Interviewer: The target is N-(5'-phosphoribosyl)anthranilate isomerase: MDCRIKICGVTREEDVALVSASGADYVGLLVNMPSARTLTPERAVELAALSGIPAILLFMGSPAELVAETARAARAAGVQIQGDETPEFIACIRPLLDCEIWKGIHLPAAGDGDCDERAALDLMRLHAAAGADRLLLDTVSIEGGKRRMGGTGRVYDWDAAARIASLSPRPVFMAGGLNPDNVADAIRRVRPFGVDLAGGVESAPGIKDPAKVAAFVRSVRSAI

The starting design is an 88-residue minibinder: SFIKRVKKKLRKVKKEVKEEMKEFPEFVKDLVGFMDSVLASPGGINLASYLELAGIRNKFYEKYPSDPSPEQLALLQEAYLVLVQLQN

The predicted pose of the binder on its target:
């Protein structure tokens, strides 16, 4: 039984090729996101066309029509809605898309306070009912008194995540601070449907390291 | 109203951007100018305005991929999220 692997934040043609050949199941492409890994819609479409594996396009705060137009142009296997978008937004885009909808669910970084597991599960159930096919657990941290969603390199409480994943209405991806050294333990503890990362296999933001990508895939495959 | 409340928060965030992002003067000029145009408008943000915002942001991250501090990144994310609440 294979844990799924998404390698996210790909920004270059050579890294699309690398990820496509790596044994990963998905490539992730960030569209107009507040990140060093961001792409324009046009650039994301170009990179998706070069991918030998299904592409997931990520959005945060983008209007529904842009999400739908970009996903169609890219022939995306899915879109990942990564911000504070409501279940109403998911219900809005559901009929516009022929692909999967993934929703990011943010858990506090370890040390940034307790995870409200009931609130997280309630939100996951609302997004699933609105049309989300996958749920992705990612880290939110407090930086200078402000929330920062994703891209932090920090892990959340994996025991809380395990309880949440076991009760989830949809298959769950784990993201947030994963790397070749910790992912096997994360999989054994949480038992997710899949895992996702960007920075943990990079030599610089948006630049994938071939050795780290290979090591990550090996570590995921060894955890079963 | 909802728009009035979000624009009040936008004014606060604009002040924080001017103060905390001083080391990126071209970006501050562009982003604050965009915020001012939104505040001067009676309504929200349409698709064209969203694409303008996306362009400003993408240019910044392309030019300075590793320069902002974690606190600066959190502020910029907040600024973006406040602005996108005003979408039609």
């Amino acid at each position: 039984m294979d844990c799924r692997i998404k390698i996210c934040g790909v920004t270059r043609e050579e890294d699309v090729a690398l990820v496509s050949a790596s044994g990963a199941d998905y490539v992730g492409l960030l569209v107009n996101m507040p990140s060093a890994r961001t792409l324009t819609p046009e650039r994301a479409v170009e990179l998706a066309a070069l991918s030998g594996i299904p592409a997931i396009l990520l959005f945060m705060g983008s209007p529904a029509e842009l999400v739908a137009e970009t996903a169609r142009a890219a022939r995306a296997a899915g879109v990942q809605i990564q911000g504070d978008e409501t279940p109403e937004f998911i219900a809005c885009i559901r009929p516009l898309l022929d692909c999967e909808i993934w929703k990011g669910i943010h858990l506090p970084a370890a040390g940034d306070g307790d995870c409200d597991e009931r609130a997280a599960l309630d939100l996951m159930r609302l997004h699933a009912a609105a049309g989300a096919d996958r749920l992705l657990l990612d880290t939110v941290s407090i930086e200078g008194g402000k929330r920062r969603m994703g891209g932090t390199g920090r892990v959340y409480d994996w025991d809380a995540a395990a309880r949440i994943a076991s009760l989830s209405p949809r298959p769950v991806f784990m993201a947030g601070g994963l790397n070749p050294d910790n992912v096997a333990d994360a999989i054994r503890r949480v038992r997710p449907f899949g895992v996702d990362l960007a920075g943990g296999v990079e030599s610089a933001p948006g630049i994938k390291d071939p050795a780290k990508v290979a090591a990550f895939v090996r570590s995921v495959r060894s955890a079963i | 109203s909802f728009i009035k409340r979000v624009k009040k928060k936008l004014r606060k965030v604009k002040k924080e951007v001017k103060e905390e992002m001083k080391e990126f003067p071209e970006f501050v000029k562009d982003l604050v100018g965009f915020m001012d145009s939104v505040l001067a408008s009676p309504g929200g943000i349409n698709l064209a305005s969203y694409l303008e915002l996306a362009g400003i942001r993408n240019k910044f991250y392309e030019k300075y991929p590793s320069d902002p501090s974690p606190e600066q990144l959190a502020l910029l994310q907040e600024a973006y999220l406040v602005l996108v609440q005003l979408q039609n």

Where do they meet?

Designer: Mainly on target loops, at Asn32 to Thr38 and Met60 to Pro63, plus Leu66 and a stretch from Glu143 to Met149. The binder's third and fourth helices supply most contacts. All structures and binding verdicts here are computed, and none has been tested experimentally.

Interviewer: The first mutant gives the binder glycine in place of Glu23 and tyrosine in place of Ala54. What happens?

Designer: Glu23 has no lasting contact, while Ala54 rests against target Asn32. The mutant is predicted to bind better and becomes the working design. Tyr54 reaches target Asn32, Pro41, Ser62 and Leu66, hydrogen bonding with Asn32 and Ser62. That added coverage may explain the gain, though the glycine could contribute.

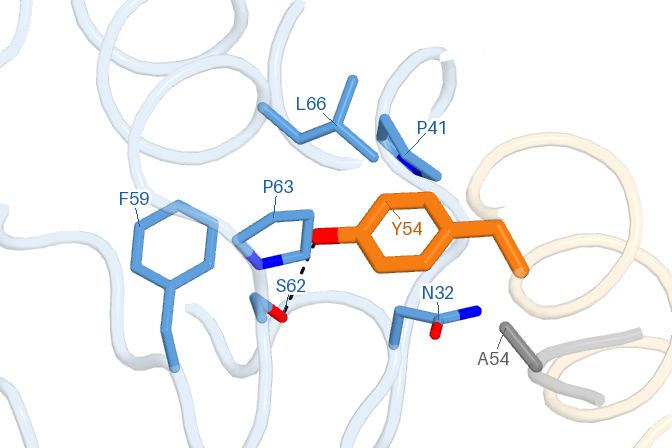
Tyrosine in place of Ala54 near target Asn32, Pro41, Ser62 and Leu66, with the old side chain gray, the new orange and target residues blue. In every panel, a dashed line is a polar contact in that particular model; the text counts only contacts that most of the models share.

Interviewer: What about glutamate in place of both Lys9 and Leu73?

Designer: Lys9 has no regular partner, and Leu73 touches target Pro34. This ranks far worse. Glu73 turns to target Arg148, and binder Arg57 loses hydrogen bonds. An acid may be a poor substitute for nonpolar contact here.

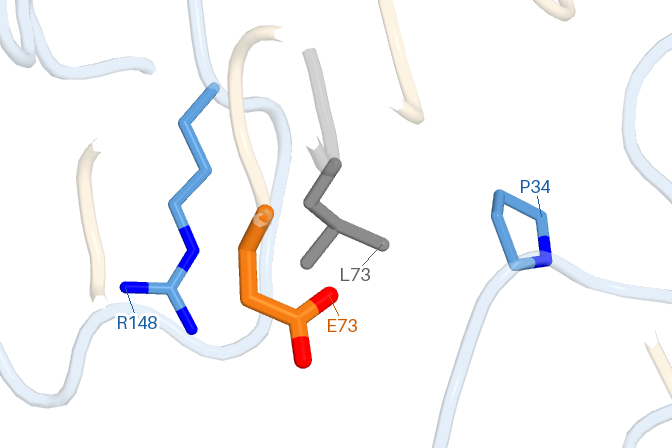
Glutamate in place of Leu73, with target Pro34 and Arg148.

Interviewer: And glutamate in place of both Leu73 and Gln77?

Designer: Leu73 meets target Pro34; Gln77 lies against target Met60 and Met149, hydrogen bonding to the latter's backbone. The pair is predicted to diminish binding sharply, and no reliable complex emerges. Charge beside those nonpolar residues is plausibly costly.

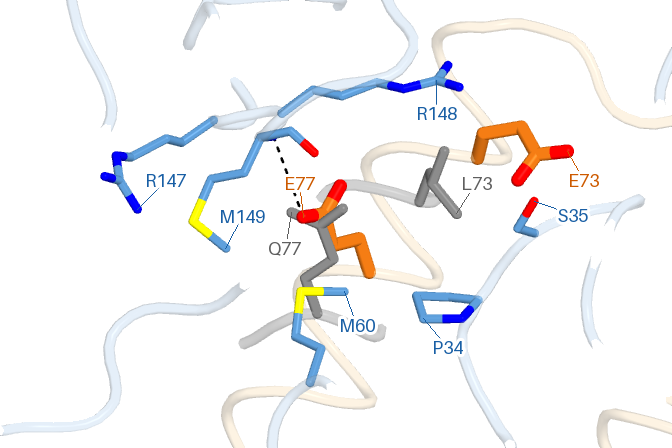
Glutamate in place of Gln77 and Leu73, near target Pro34, Met60, Arg148 and Met149.

Interviewer: Suppose we take alanine in place of Arg57 and valine in place of Tyr61?

Designer: Arg57 hydrogen bonds to target Asn32, Met60 and Gly61, and Tyr61 covers target Pro34, Ser35, Ala36 and Thr38. The mutant underperforms badly in silico. The binder shifts, Ala57 loses touch and Val61 retains only Ala36. Shrinking both probably leaves too little against this loop.

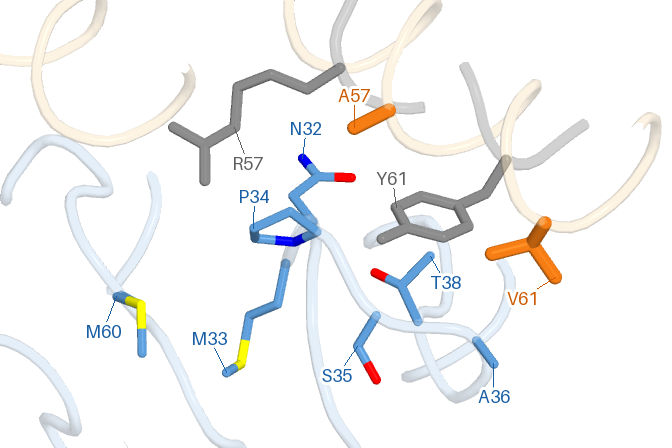
Valine in place of Tyr61 and alanine in place of Arg57, beside target Asn32 to Ala36, Thr38 and Met60.

Interviewer: How does methionine in place of Tyr54 fare, with arginine in place of Ala74?

Designer: Tyr54 spans target Asn32, Pro41, Ser62 and Leu66, and Ala74 sits against target Lys146 and Arg148. It ranks much worse, with no dependable placement. Methionine cannot make the hydroxyl's hydrogen bond, and arginine may be repelled by its positive neighbours.

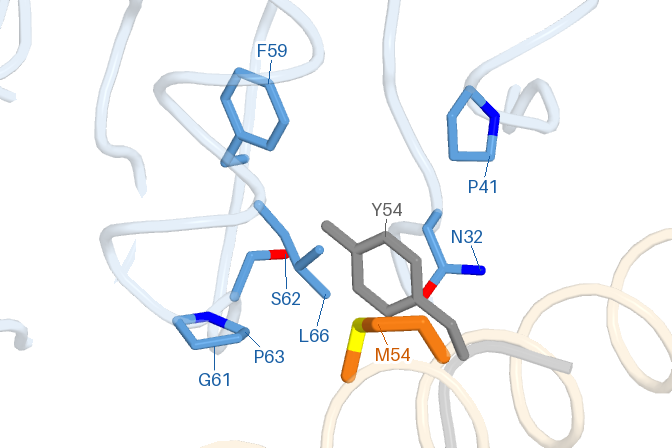
Methionine in place of Tyr54, overlaid on the earlier pose near target Asn32, Pro41, Ser62 and Leu66.

Interviewer: Now leucine in place of Glu16, phenylalanine in place of Tyr61 and tyrosine in place of Ala74?

Designer: Glu16 forms a salt bridge with target Lys146, Tyr61 hydrogen bonds to target Ser35's backbone, and Ala74 adjoins target Lys146 and Arg148. Predicted binding is far worse, and the arrangement is uncertain. A missing charge, a missing hydroxyl or crowding at 74 could each be responsible.

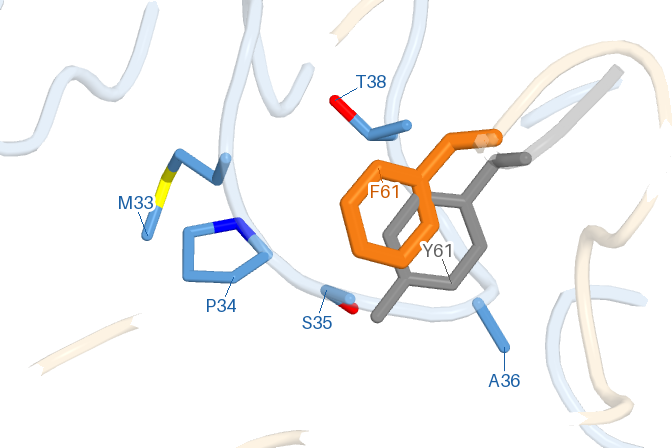
Phenylalanine in place of Tyr61, beside target Met33 to Ala36 and Thr38.

Interviewer: What of arginine in place of Glu16, glutamate in place of Gly55 and tyrosine in place of Arg57?

Designer: Glu16 pairs with target Lys146, Gly55 has no stable contact, and Arg57 hydrogen bonds to target Asn32, Met60 and Gly61. This one underperforms in silico. The binder moves, and Tyr57 settles on target Pro34. Arg16 puts a positive charge near Lys146, a likely penalty even though binder Glu20 takes over the salt bridge.

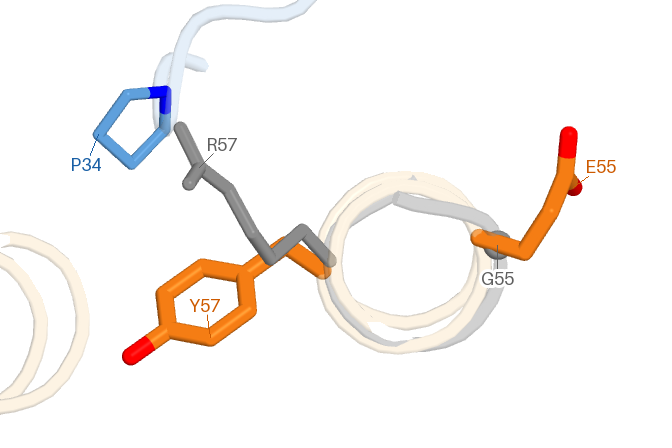
Tyrosine in place of Arg57 and glutamate in place of Gly55, with target Pro34 and the old binder overlaid on the new pose.

Interviewer: Take leucine in place of Tyr50, lysine in place of Tyr80 and tyrosine in place of Val84.

Designer: On the target, Tyr50 touches Pro63, Tyr80 touches Pro34, and Val84 fits against Gly61 to Pro63. The mutant ranks far worse and cannot be placed with confidence. Removing rings from beside the prolines may hurt, as may extra bulk at 84.

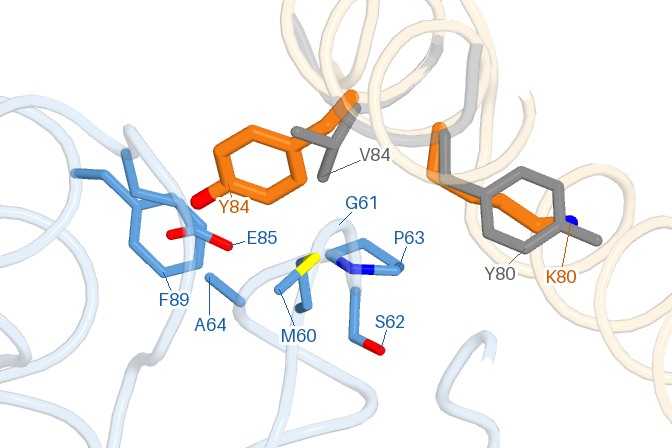
Tyrosine in place of Val84 and lysine in place of Tyr80, overlaid on the earlier pose near target Met60 to Ala64.

Interviewer: And leucine in place of Tyr50 with serine in place of Asp67?

Designer: Tyr50 meets target Pro63, while Asp67 touches target Ser35 and Ala36, hydrogen bonding to the alanine's backbone. Together they are predicted to diminish binding greatly. Leu50 still reaches Pro63, but Ser67 disengages, and binder Leu47 and Leu51 leave target Leu66. Either replacement might loosen the fit.

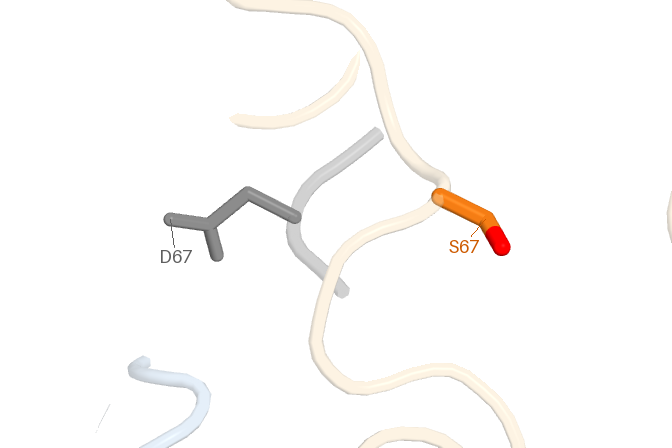
Serine in place of Asp67, with the old binder overlaid on the new pose and no target residue near enough to draw.

Interviewer: What comes of arginine in place of Glu62 and aspartate in place of Glu78?

Designer: Glu62 has no persistent partner; Glu78 forms a salt bridge with target Lys146. The mutant underperforms heavily in silico, yielding no trustworthy structure. Aspartate keeps the charge and position 62 had no contact to lose, so the contacts leave this unexplained.

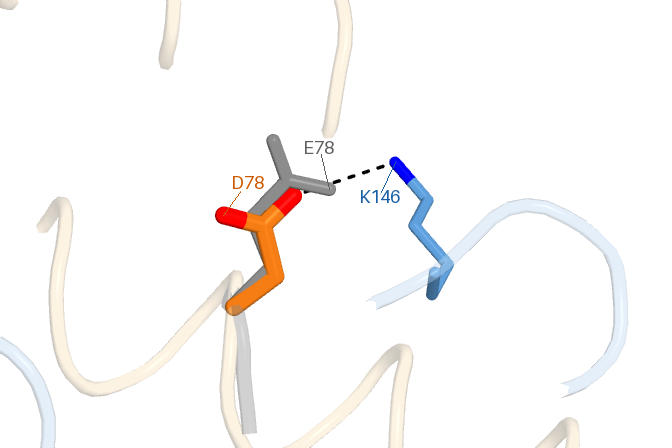
Aspartate in place of Glu78, beside target Lys146.

Interviewer: How about tyrosine in place of Arg57, glutamate in place of Leu73 and methionine in place of Val84?

Designer: Their target partners are Asn32, Met60 and Gly61 for the arginine, Pro34 for the leucine, and Gly61 to Pro63 for the valine. This is predicted to bind worse. Tyr57 takes up Pro34, Glu73 moves to target Arg148, and Met84 keeps only Gly61. Every mutant with Glu73 has slipped, which casts suspicion on it without isolating it.

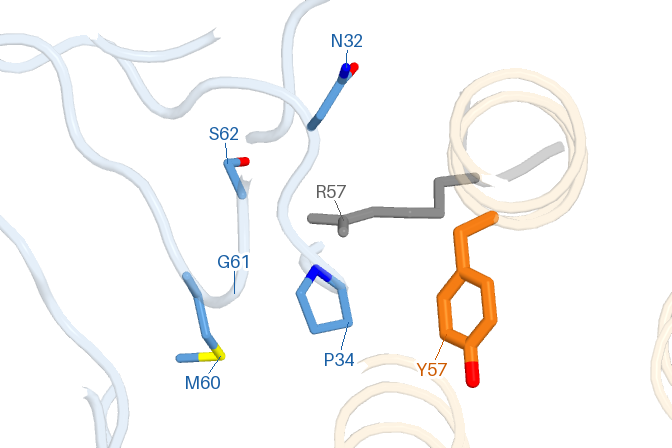
Tyrosine in place of Arg57, among target Asn32, Pro34 and Met60 to Ser62.

Interviewer: And leucine in place of Tyr54 with tryptophan in place of Glu78?

Designer: Tyr54 hydrogen bonds with target Asn32 and Ser62, and Glu78 pairs with target Lys146. The ranking is much worse, with no credible docked arrangement. Tryptophan cannot form a salt bridge and leucine lacks the hydroxyl, so both may contribute.

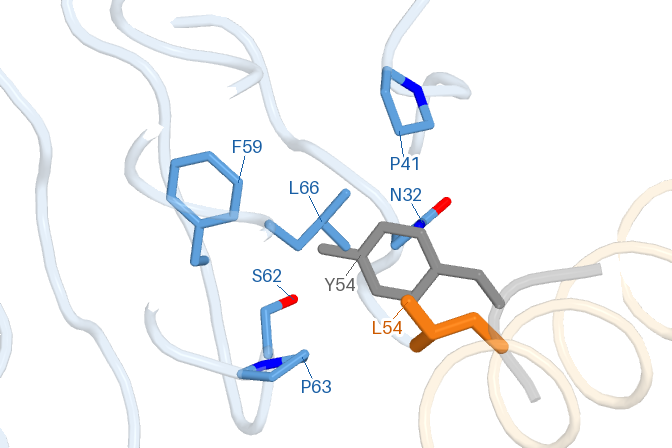
Leucine in place of Tyr54, near target Asn32, Pro41, Ser62 and Leu66.

Interviewer: Consider phenylalanine in place of both Tyr54 and Leu81, with glutamine in place of Asn58.

Designer: Tyr54 bridges target Asn32 and Ser62, Asn58 hydrogen bonds to Asn32, and Leu81 touches target Met60, Gly83 and Glu85. The mutant is predicted to bind far worse. Phe54 keeps only target Asn32 and Leu66, Gln58 moves to target Thr40, and Phe81 leaves Met60 to lie by target Asp84 and Glu85. Lost hydrogen bonds around Asn32 are one likely cost.

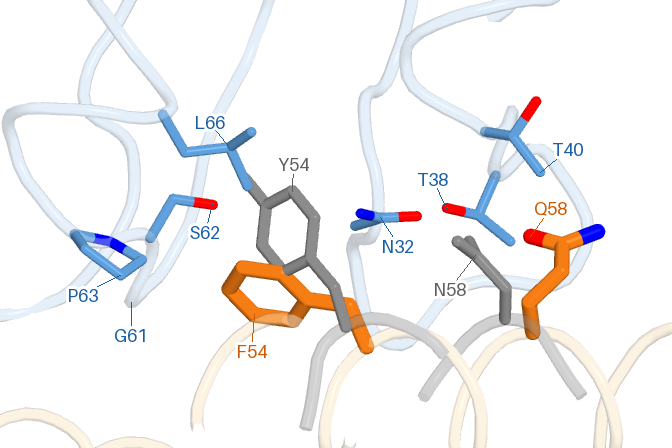
Phenylalanine in place of Tyr54 and glutamine in place of Asn58, near target Asn32, Thr38, Thr40, Ser62 and Leu66.

Interviewer: What about histidine in place of Tyr54 and leucine in place of Tyr61?

Designer: The first tyrosine reaches target Asn32, Pro41, Ser62 and Leu66; the second covers target Pro34 to Ala36 and Thr38. In silico, this underperforms by a wide margin. His54 retains only Asn32 and Leu61 only Pro34. Binder Tyr50 picks up Ser62 and Leu66, apparently without making up the loss.

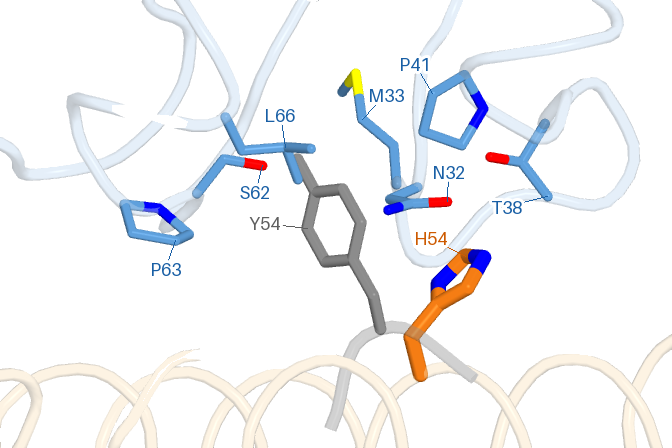
Histidine in place of Tyr54, near target Asn32, Pro41, Ser62 and Leu66.

Interviewer: And valine in place of Pro70 with alanine in place of Tyr80?

Designer: Pro70 leans on target Glu143 and Arg148, and Tyr80 on target Pro34. It ranks far worse, and its position on the target is unresolved. Alanine may leave a gap, while losing proline could alter the start of the fourth helix.

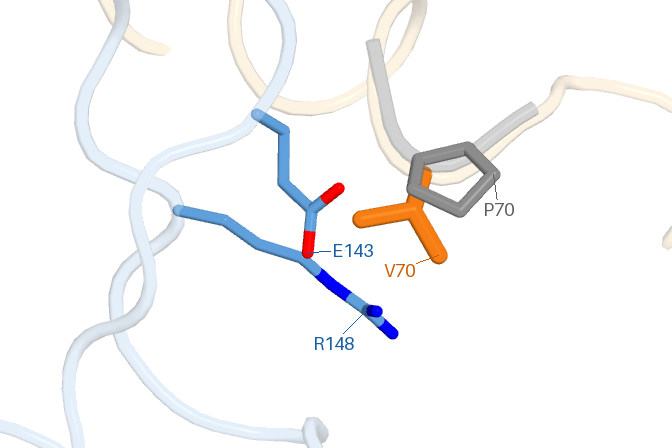
Valine in place of Pro70, overlaid on the earlier pose beside target Glu143 and Arg148.

Interviewer: What happens with glutamate in place of Lys9, alanine in place of Tyr54 and phenylalanine in place of Arg57?

Designer: Lys9 has no regular contact, Tyr54 spans target Asn32 to Leu66, and Arg57 hydrogen bonds to target Asn32, Met60 and Gly61. The combination is predicted to boost binding and becomes the working design. Phe57 lies on target Pro34, Ala54 touches Asn32, and binder Tyr50 regains target Ser62 and Leu66. A ring suits proline's nonpolar face, and alanine may give it and Tyr50 room. Tyr57 also reached Pro34, but in poorer mutants that kept Tyr54, so the benefit may depend on the combination.

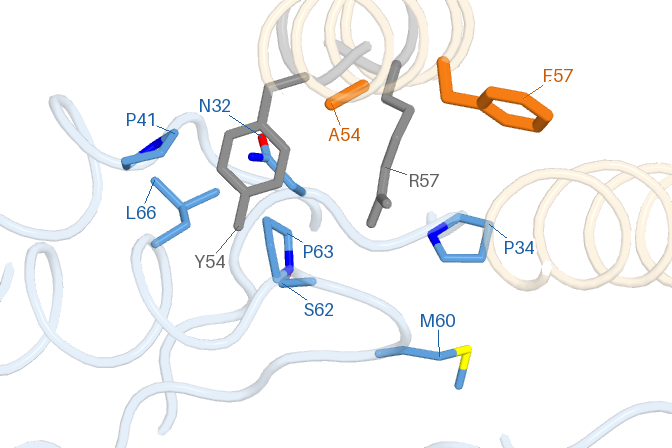
Alanine in place of Tyr54 and phenylalanine in place of Arg57, near target Asn32, Pro34, Ser62 and Leu66.

Interviewer: And phenylalanine in place of Leu51 with aspartate in place of Glu78?

Designer: Leu51 only grazes target Leu66, and Glu78 pairs with target Lys146. The ranking is essentially unchanged, so the working design stays. Phe51 meets Leu66 and Asp78 keeps the salt bridge. The shorter acid seems tolerable here, suggesting its earlier poor showing involved Arg62 or the different background.

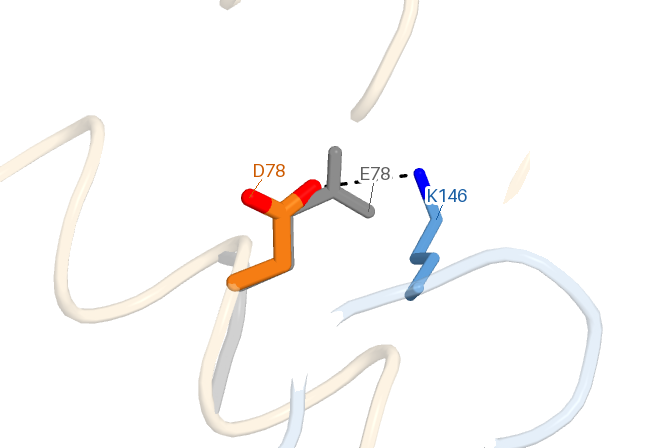
Aspartate in place of Glu78, with target Lys146.

Interviewer: Which design comes out best overall?

Designer: The working design, with Glu9, Gly23 and Phe57, and position 54 back at alanine. It ranks far better than the start, with a confidently predicted interface: SFIKRVKKELRKVKKEVKEEMKGFPEFVKDLVGFMDSVLASPGGINLASYLELAGIFNKFYEKYPSDPSPEQLALLQEAYLVLVQLQN

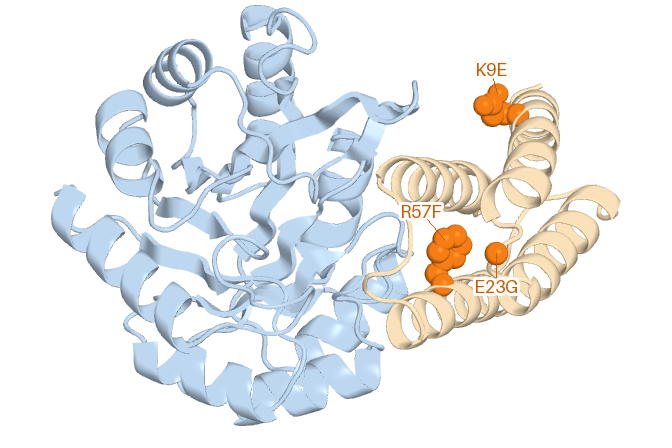
The final complex, with the target pale blue, the binder pale orange and side chains that differ from the start as orange spheres.

Interviewer: So what does this target want?

Designer: The predictions favor aromatic rings around the target's Pro34, supplied by binder Phe57, Tyr61 and Tyr80, with Asn58 hydrogen bonding to target Asn32 and Thr38. They favor a tyrosine reaching target Ser62 and Leu66, either from position 54 or, in the best design, from 50 with alanine at 54.

Along the fourth helix, they favor leucine at 73 and small Ala74 against target Arg148, Gln77 hydrogen bonding to target Met149's backbone, Leu81 against target Met60 and Met149, and compact Val84 by target Gly61. Acids at binder positions 16 and 78 complement target Lys146.

The replacements to avoid, judging from predictions that always combine several, are acids at 73 or 77, positive charge near Lys146, bulk at 74 or 84, and loss of the tyrosines at 50, 61 or 80.